The starting design is a 91-residue minibinder that rests two helices and a loop against nucleoside 2-deoxyribosyltransferase from Variovorax guangxiensis. All structures and binding outcomes described here are computed rather than measured.

Target sequence: MPTRPRVYLAGPDVFRPDAEQHFAMLAAVCERHGLEALSPFDGEVDATSAQAIYDANMAKLRAADGVVANLAPFRGEEPDSGTVFEVGVAAARGVPVVGYGAQKLAPGLAGAVTLAESAEEAIRVMAGVLKQRP

Starting design: GTVYLDIYIRDGLMIIEATLRTKTATKTITSDYDLFPYTLRSLIREAGITDKETRWKIVAQAMEAVLEVREYMKEHNIKTPDERFKITLNV

On binder helix 1, P37 and Y38 cover a hydrophobic patch that includes target V14, F15, F41 and I53, while R41 forms a salt bridge with target E20. Helix 2 lies across target P17 and reaches target E20 through R55 and W56. In the loop, D34 pairs with target R75.

Each candidate is built from and compared with the reference, the best design so far. Residues belong to the binder unless marked as the target's.

## Candidate 1

What does E46R/M63F do to the starting design?

Prediction: The pair is deleterious. On helix 1, R46 turns a like-charge encounter with target D46 into a salt bridge. On helix 2, F63 meets target F15 and P17 as methionine does. Y38 loses touch with target A47, but the contacts do not clearly explain the result.

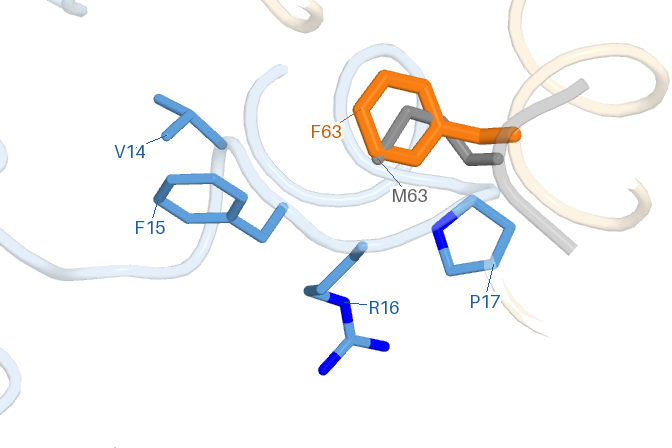
M63F beside target F15 and P17, with the old side chain gray, the new one orange and target residues blue. The close-ups each come from a single predicted structure, whose polar contacts are dashed; the discussion ignores those that don't recur across predictions.

## Candidate 2

How does T39Y/R70Y fare?

Prediction: It is expected to enhance affinity and becomes the reference. On helix 1, T39 only grazes target A47, whereas tyrosine lies against target A47, T48, S49 and I53 and hydrogen-bonds to that loop's backbone. On helix 2, Y70 rests against target R75, replacing a positive charge near it. Fuller packing and relieved repulsion may both contribute.

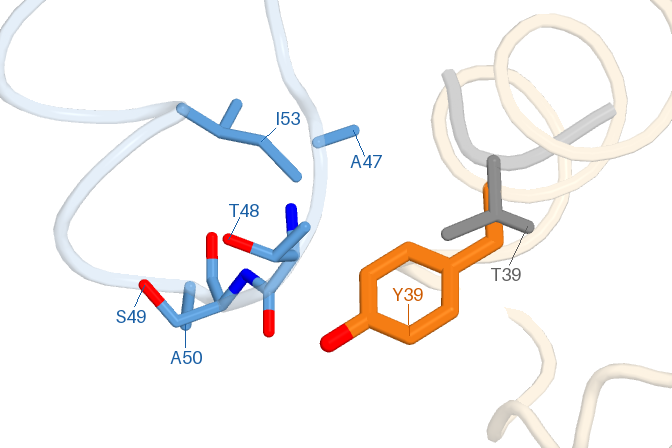
T39Y beside target A47, T48, S49 and I53.

## Candidate 3

What follows from Y38E/E64R?

Prediction: The calculation strongly disfavors it. Y38 contacts target V14, F41 and I53, and glutamate keeps only the last. On helix 2, R64 largely gives up the contact with target P17. Replacing a ring with a charge in a hydrophobic patch is a likely cost.

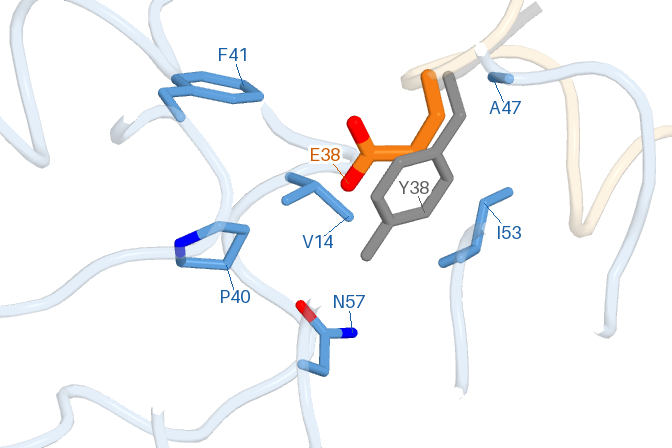
Y38E among target V14, F41 and I53.

## Candidate 4

How does P37A/L67M compare?

Prediction: This is a far poorer predicted binder. Proline sits against target V14 and F15, while alanine merely brushes the former. On helix 2, M67 preserves the contact with target P17. The missing proline ring may matter, although R41 also loses its packing against target E20.

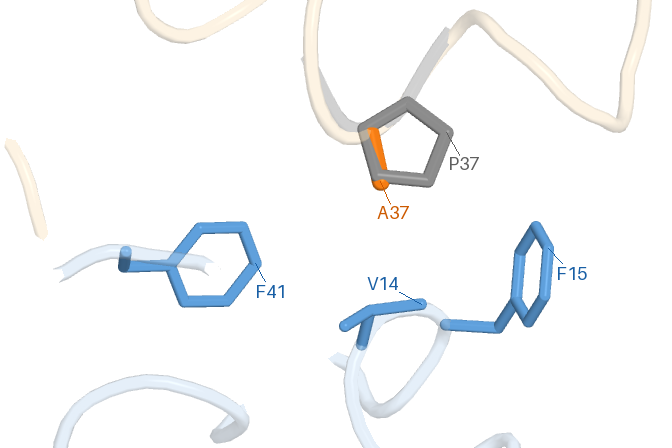
P37A near target V14, F15 and F41.

## Candidate 5

What is the effect of Y38F/R45I?

Prediction: Affinity is expected to fall. F38 keeps the hydrophobic contacts and adds target P40. Further along helix 1, I45 leaves the interface, giving up a hydrogen bond to the backbone of target V45, and R41 packs less against target E20. Those losses or the missing tyrosine hydroxyl could be responsible.

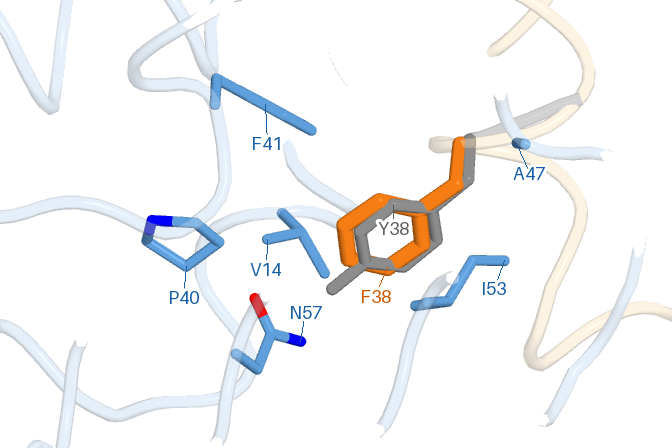
Y38F among target V14, P40, F41 and I53.

## Candidate 6

Where does R41Y/L67V lead?

Prediction: It is strongly deleterious. In the reference, R41 touches target F41 and pairs with target E20, while L67 meets target P17. The candidate cannot be placed reliably, so its contacts are unknown, but tyrosine lacks the charge for that salt bridge.

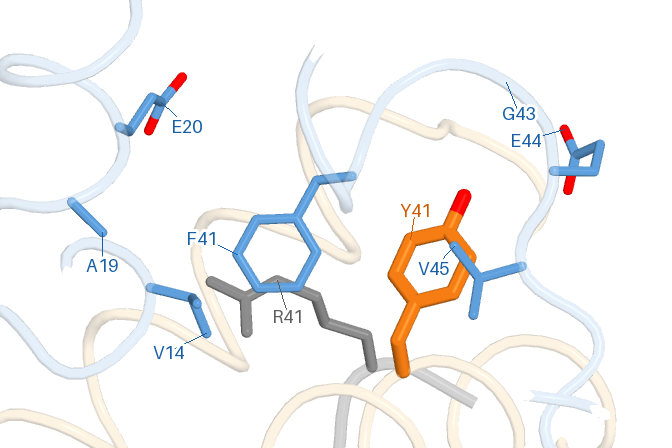
R41Y with target E20, F41 and E44.

## Candidate 7

What about D34Y/R41Y?

Prediction: The pair is heavily disfavored by the calculation. It removes the charges that pair with target R75 and E20, and no dependable binding arrangement emerges. The recurrence of R41Y casts suspicion on it without isolating it.

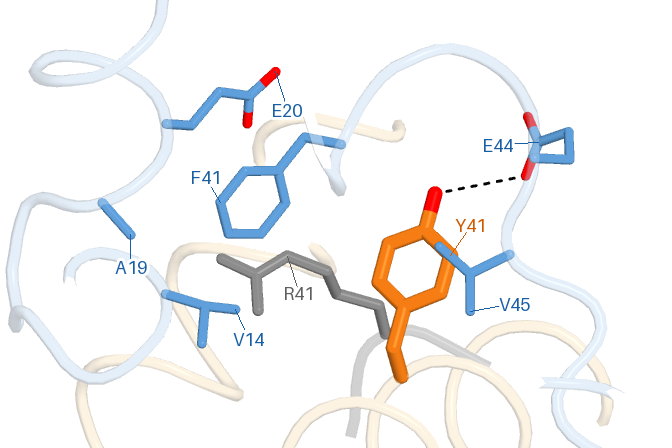
R41Y near target V14, E20 and F41.

## Candidate 8

How does R41L/W56N perform?

Prediction: It is expected to reduce affinity greatly. Leucine still touches target F41 but loses target E20. N56 stays against target E20 and Q21 without tryptophan's hydrogen bond. The target carboxylate thus loses two polar partners, a plausible penalty.

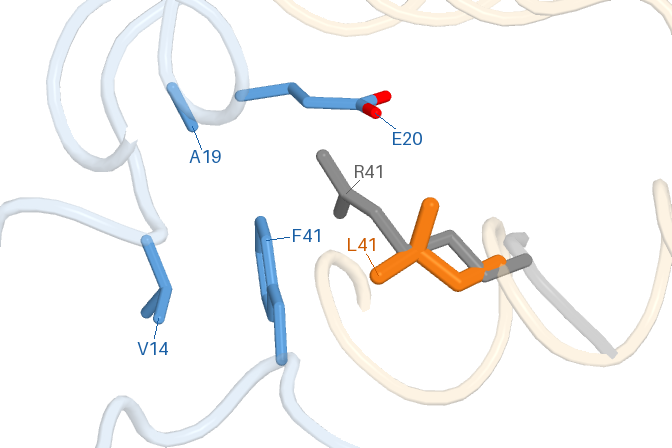
R41L beside target E20 and F41.

## Candidate 9

What happens with Y38Q/R41M?

Prediction: Modelled binding is much poorer. The binder's placement is too uncertain to read contacts from. Helix 1 presumably suffers from losing both the ring on the hydrophobic patch and the charge facing target E20.

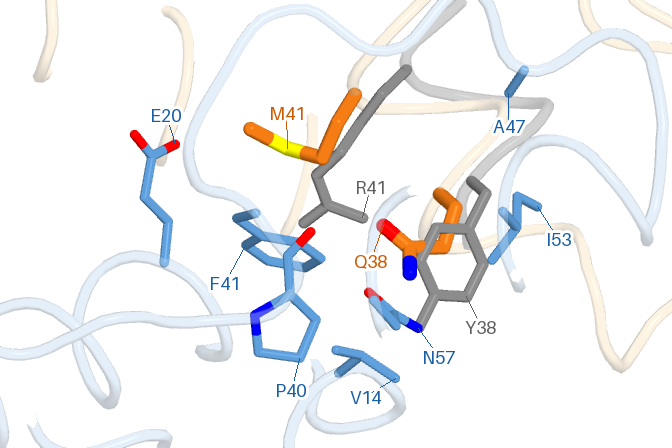
Y38Q/R41M with target E20, F41 and I53.

## Candidate 10

What does E64F/L67F bring to helix 2?

Prediction: It brings a large drop in expected affinity. Both original residues contact target P17, but of the new rings only F64 does. Target E20 also loses its packing with R41 and its hydrogen bond from W56, suggesting that the added bulk shifts the fit.

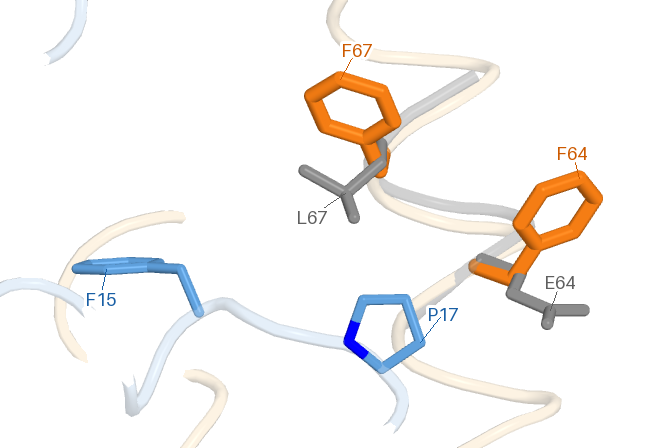
E64F/L67F beside target F15 and P17.

## Candidate 11

How does the calculation treat W56Y/E71D?

Prediction: It favors the pair, which joins the reference. Y56 keeps the packing on target E20 and Q21, though not the hydrogen bond. Position 71, also on helix 2, has no lasting target contact before or after. The benefit may be indirect: R45 gains a salt bridge with target D46, and E46 no longer crowds that negative charge.

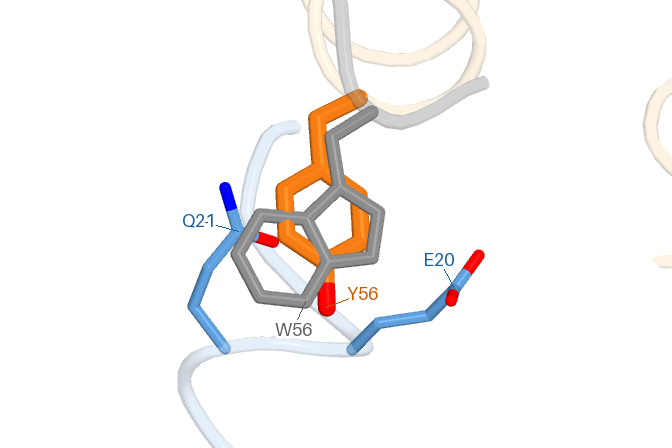
W56Y beside target E20 and Q21.

## Candidate 12

What comes of Y56K/M63A?

Prediction: The changes are strongly deleterious. K56 retains target E20 but loses target Q21, while A63 retains target P17 but loses target F15. Y38, R41 and R45 also shed contacts, so thinner packing on helix 2 may unsettle the wider interface.

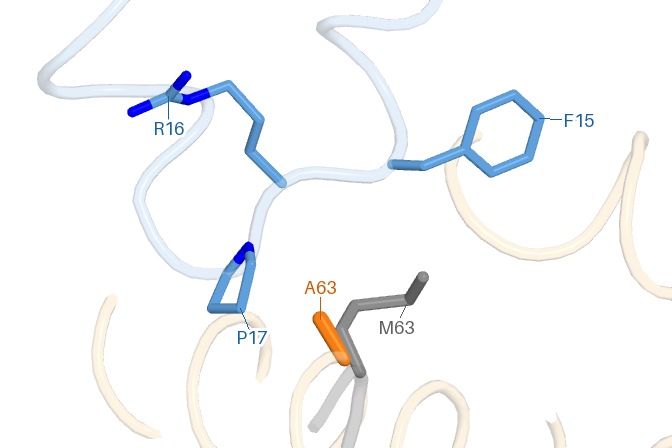
M63A beside target F15, R16 and P17.

## Candidate 13

Where does R41H/Y56T stand?

Prediction: It is a much poorer predicted binder. Histidine, shorter than arginine and mostly uncharged, keeps target F41 but loses the bridge to target E20. T56 scarcely reaches target E20 and Q21. Both changes appear to loosen the hold on the same target helix.

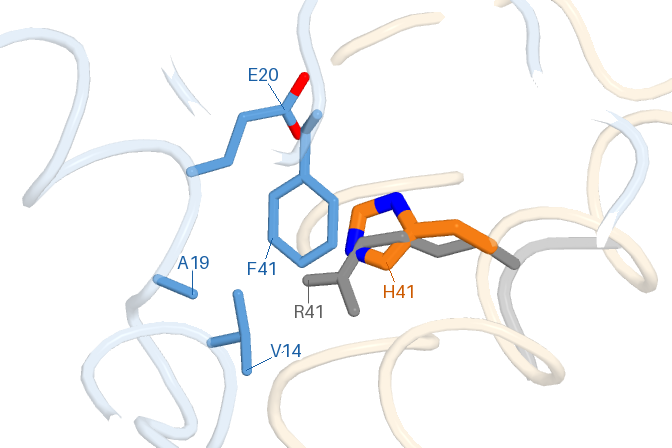
R41H near target E20 and F41.

## Candidate 14

How does I29T/Y56R turn out?

Prediction: It is disfavored by the calculation. Position 29, on a strand, stays out of the interface. R56 gains a salt bridge with target E20 but loses target Q21. Meanwhile, R41 packs less against target E20, and R45 loses its bridge to target D46. The new charge pair apparently fails to compensate.

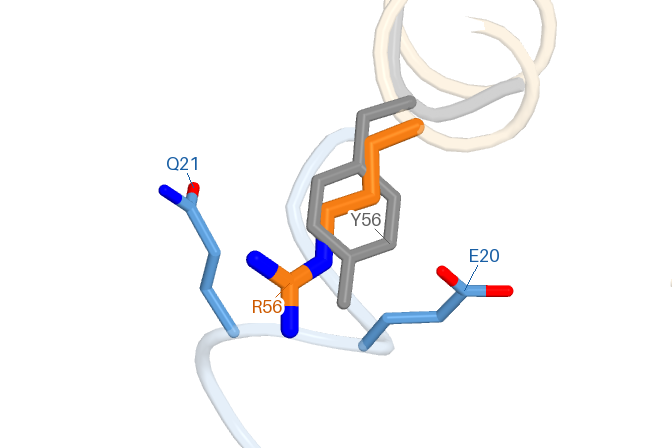
Y56R beside target E20 and Q21.

## Candidate 15

What does L35F/R41I do on helix 1?

Prediction: It is expected to reduce affinity. F35 covers target A50 and I53 just as leucine does. I41 keeps target F41 but loses target E20, and the bridge from R45 to target D46 disappears. Hydrophobic contact alone again seems an incomplete substitute for arginine.

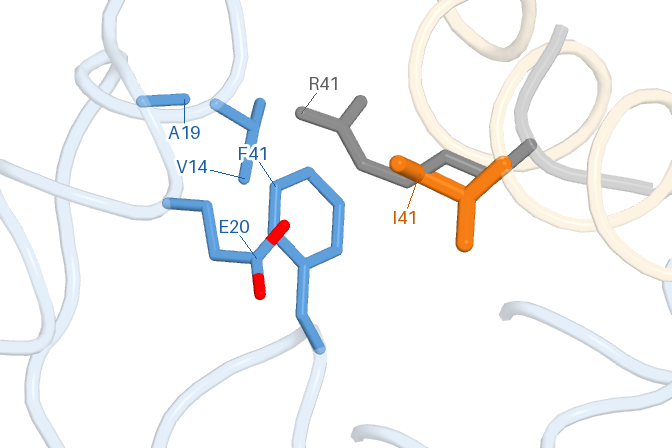
R41I with target E20 and F41.

## Candidate 16

What is the outcome of Y33I/L67N?

Prediction: This is a better predicted binder and the new reference. In the loop, I33 keeps target R75 but lets go of target F15. N67 trades packing on target P17 for a hydrogen bond to the backbone of target F15. That bond may suit the site better than a nonpolar side chain, although the two changes cannot be separated.

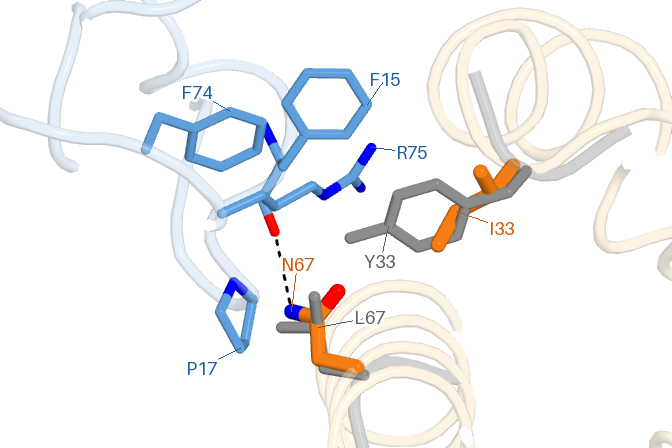
Y33I/L67N among target F15, P17 and R75.

## Candidate 17

How does R55F/Y70E measure up?

Prediction: The pair is about neutral. F55 gives up a salt bridge with target E20, while E70 replaces packing on target R75 with a salt bridge. The gain may offset the losses, which include the bridge from R45 to target D46.

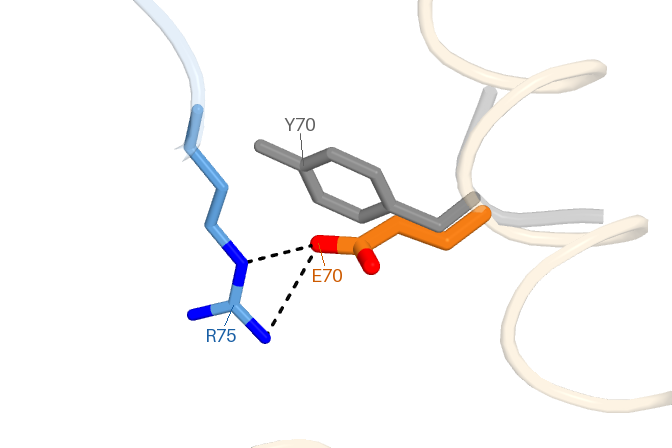
Y70E beside target R75.

## Candidate 18

What results from Y38H/A60P?

Prediction: It is deleterious. H38 keeps target F41 and I53 but loses target P40 and the hydrogen bond that Y38 now makes to target N57. P60 touches target P17 as alanine does, though proline could strain helix 2.

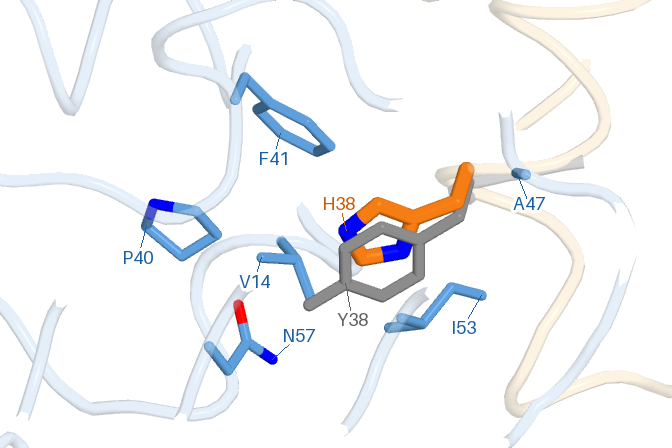
Y38H among target P40, F41, I53 and N57.

## Candidate 19

What should we expect from I33V/R45Q?

Prediction: Computed binding is essentially unchanged, and the reference stays. V33 only skims target R75. Q45 exchanges salt bridges with target E44 and D46 for a hydrogen bond to the backbone of target V45, suggesting that a neutral polar side chain can serve here.

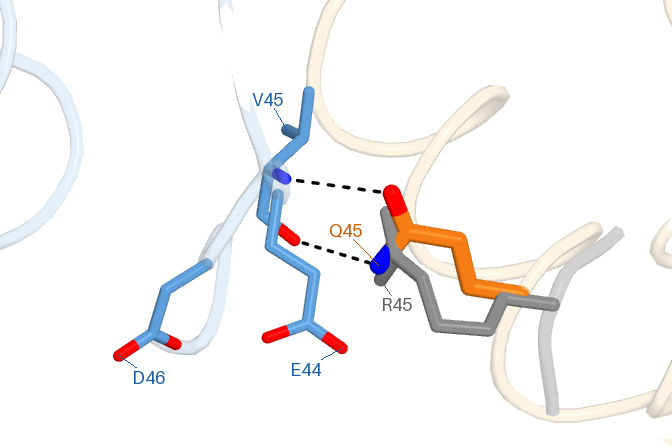
R45Q beside target E44, V45 and D46.

## What the target wants

The best design is candidate 16, a far better predicted binder than the start, with a confidently modelled interface. It carries Y33I/T39Y/W56Y/L67N/R70Y/E71D.

Final design: GTVYLDIYIRDGLMIIEATLRTKTATKTITSDIDLFPYYLRSLIREAGITDKETRYKIVAQAMEAVNEVYDYMKEHNIKTPDERFKITLNV

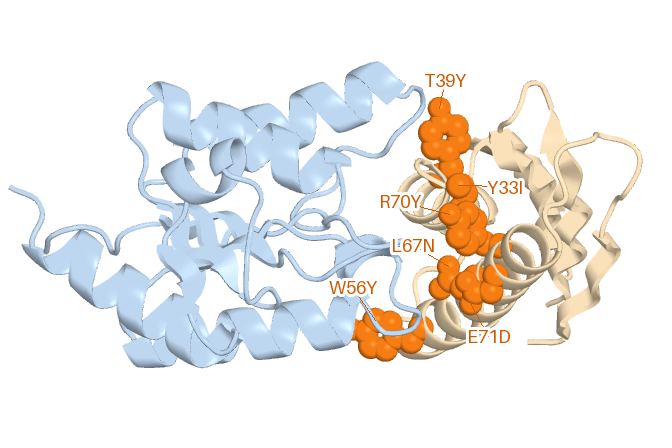
The final complex, with the target pale blue, the binder pale orange and side chains that differ from the start as orange spheres.

Because the changes come in pairs, preferences at single positions are inferences. On helix 1, the predictions favor P37 and Y38 on the hydrophobic patch, tyrosine at 39 along target A47 to S49, and arginine at 41, which both packs against target F41 and pairs with target E20. Position 45 appears to suit a hydrogen-bond donor.

On helix 2, they favor an aromatic residue at 56 against target E20 and Q21, methionine at 63 over target F15 and P17, and asparagine at 67 to reach the target backbone. Around target R75, they favor I33 and D34 in the loop, with tyrosine or possibly glutamate at 70.

The calculations argue against replacing Y38 or R41, trimming P37 or M63, and placing phenylalanines at both 64 and 67. An added salt bridge does not by itself ensure better predicted binding, so judge it alongside the contacts it displaces.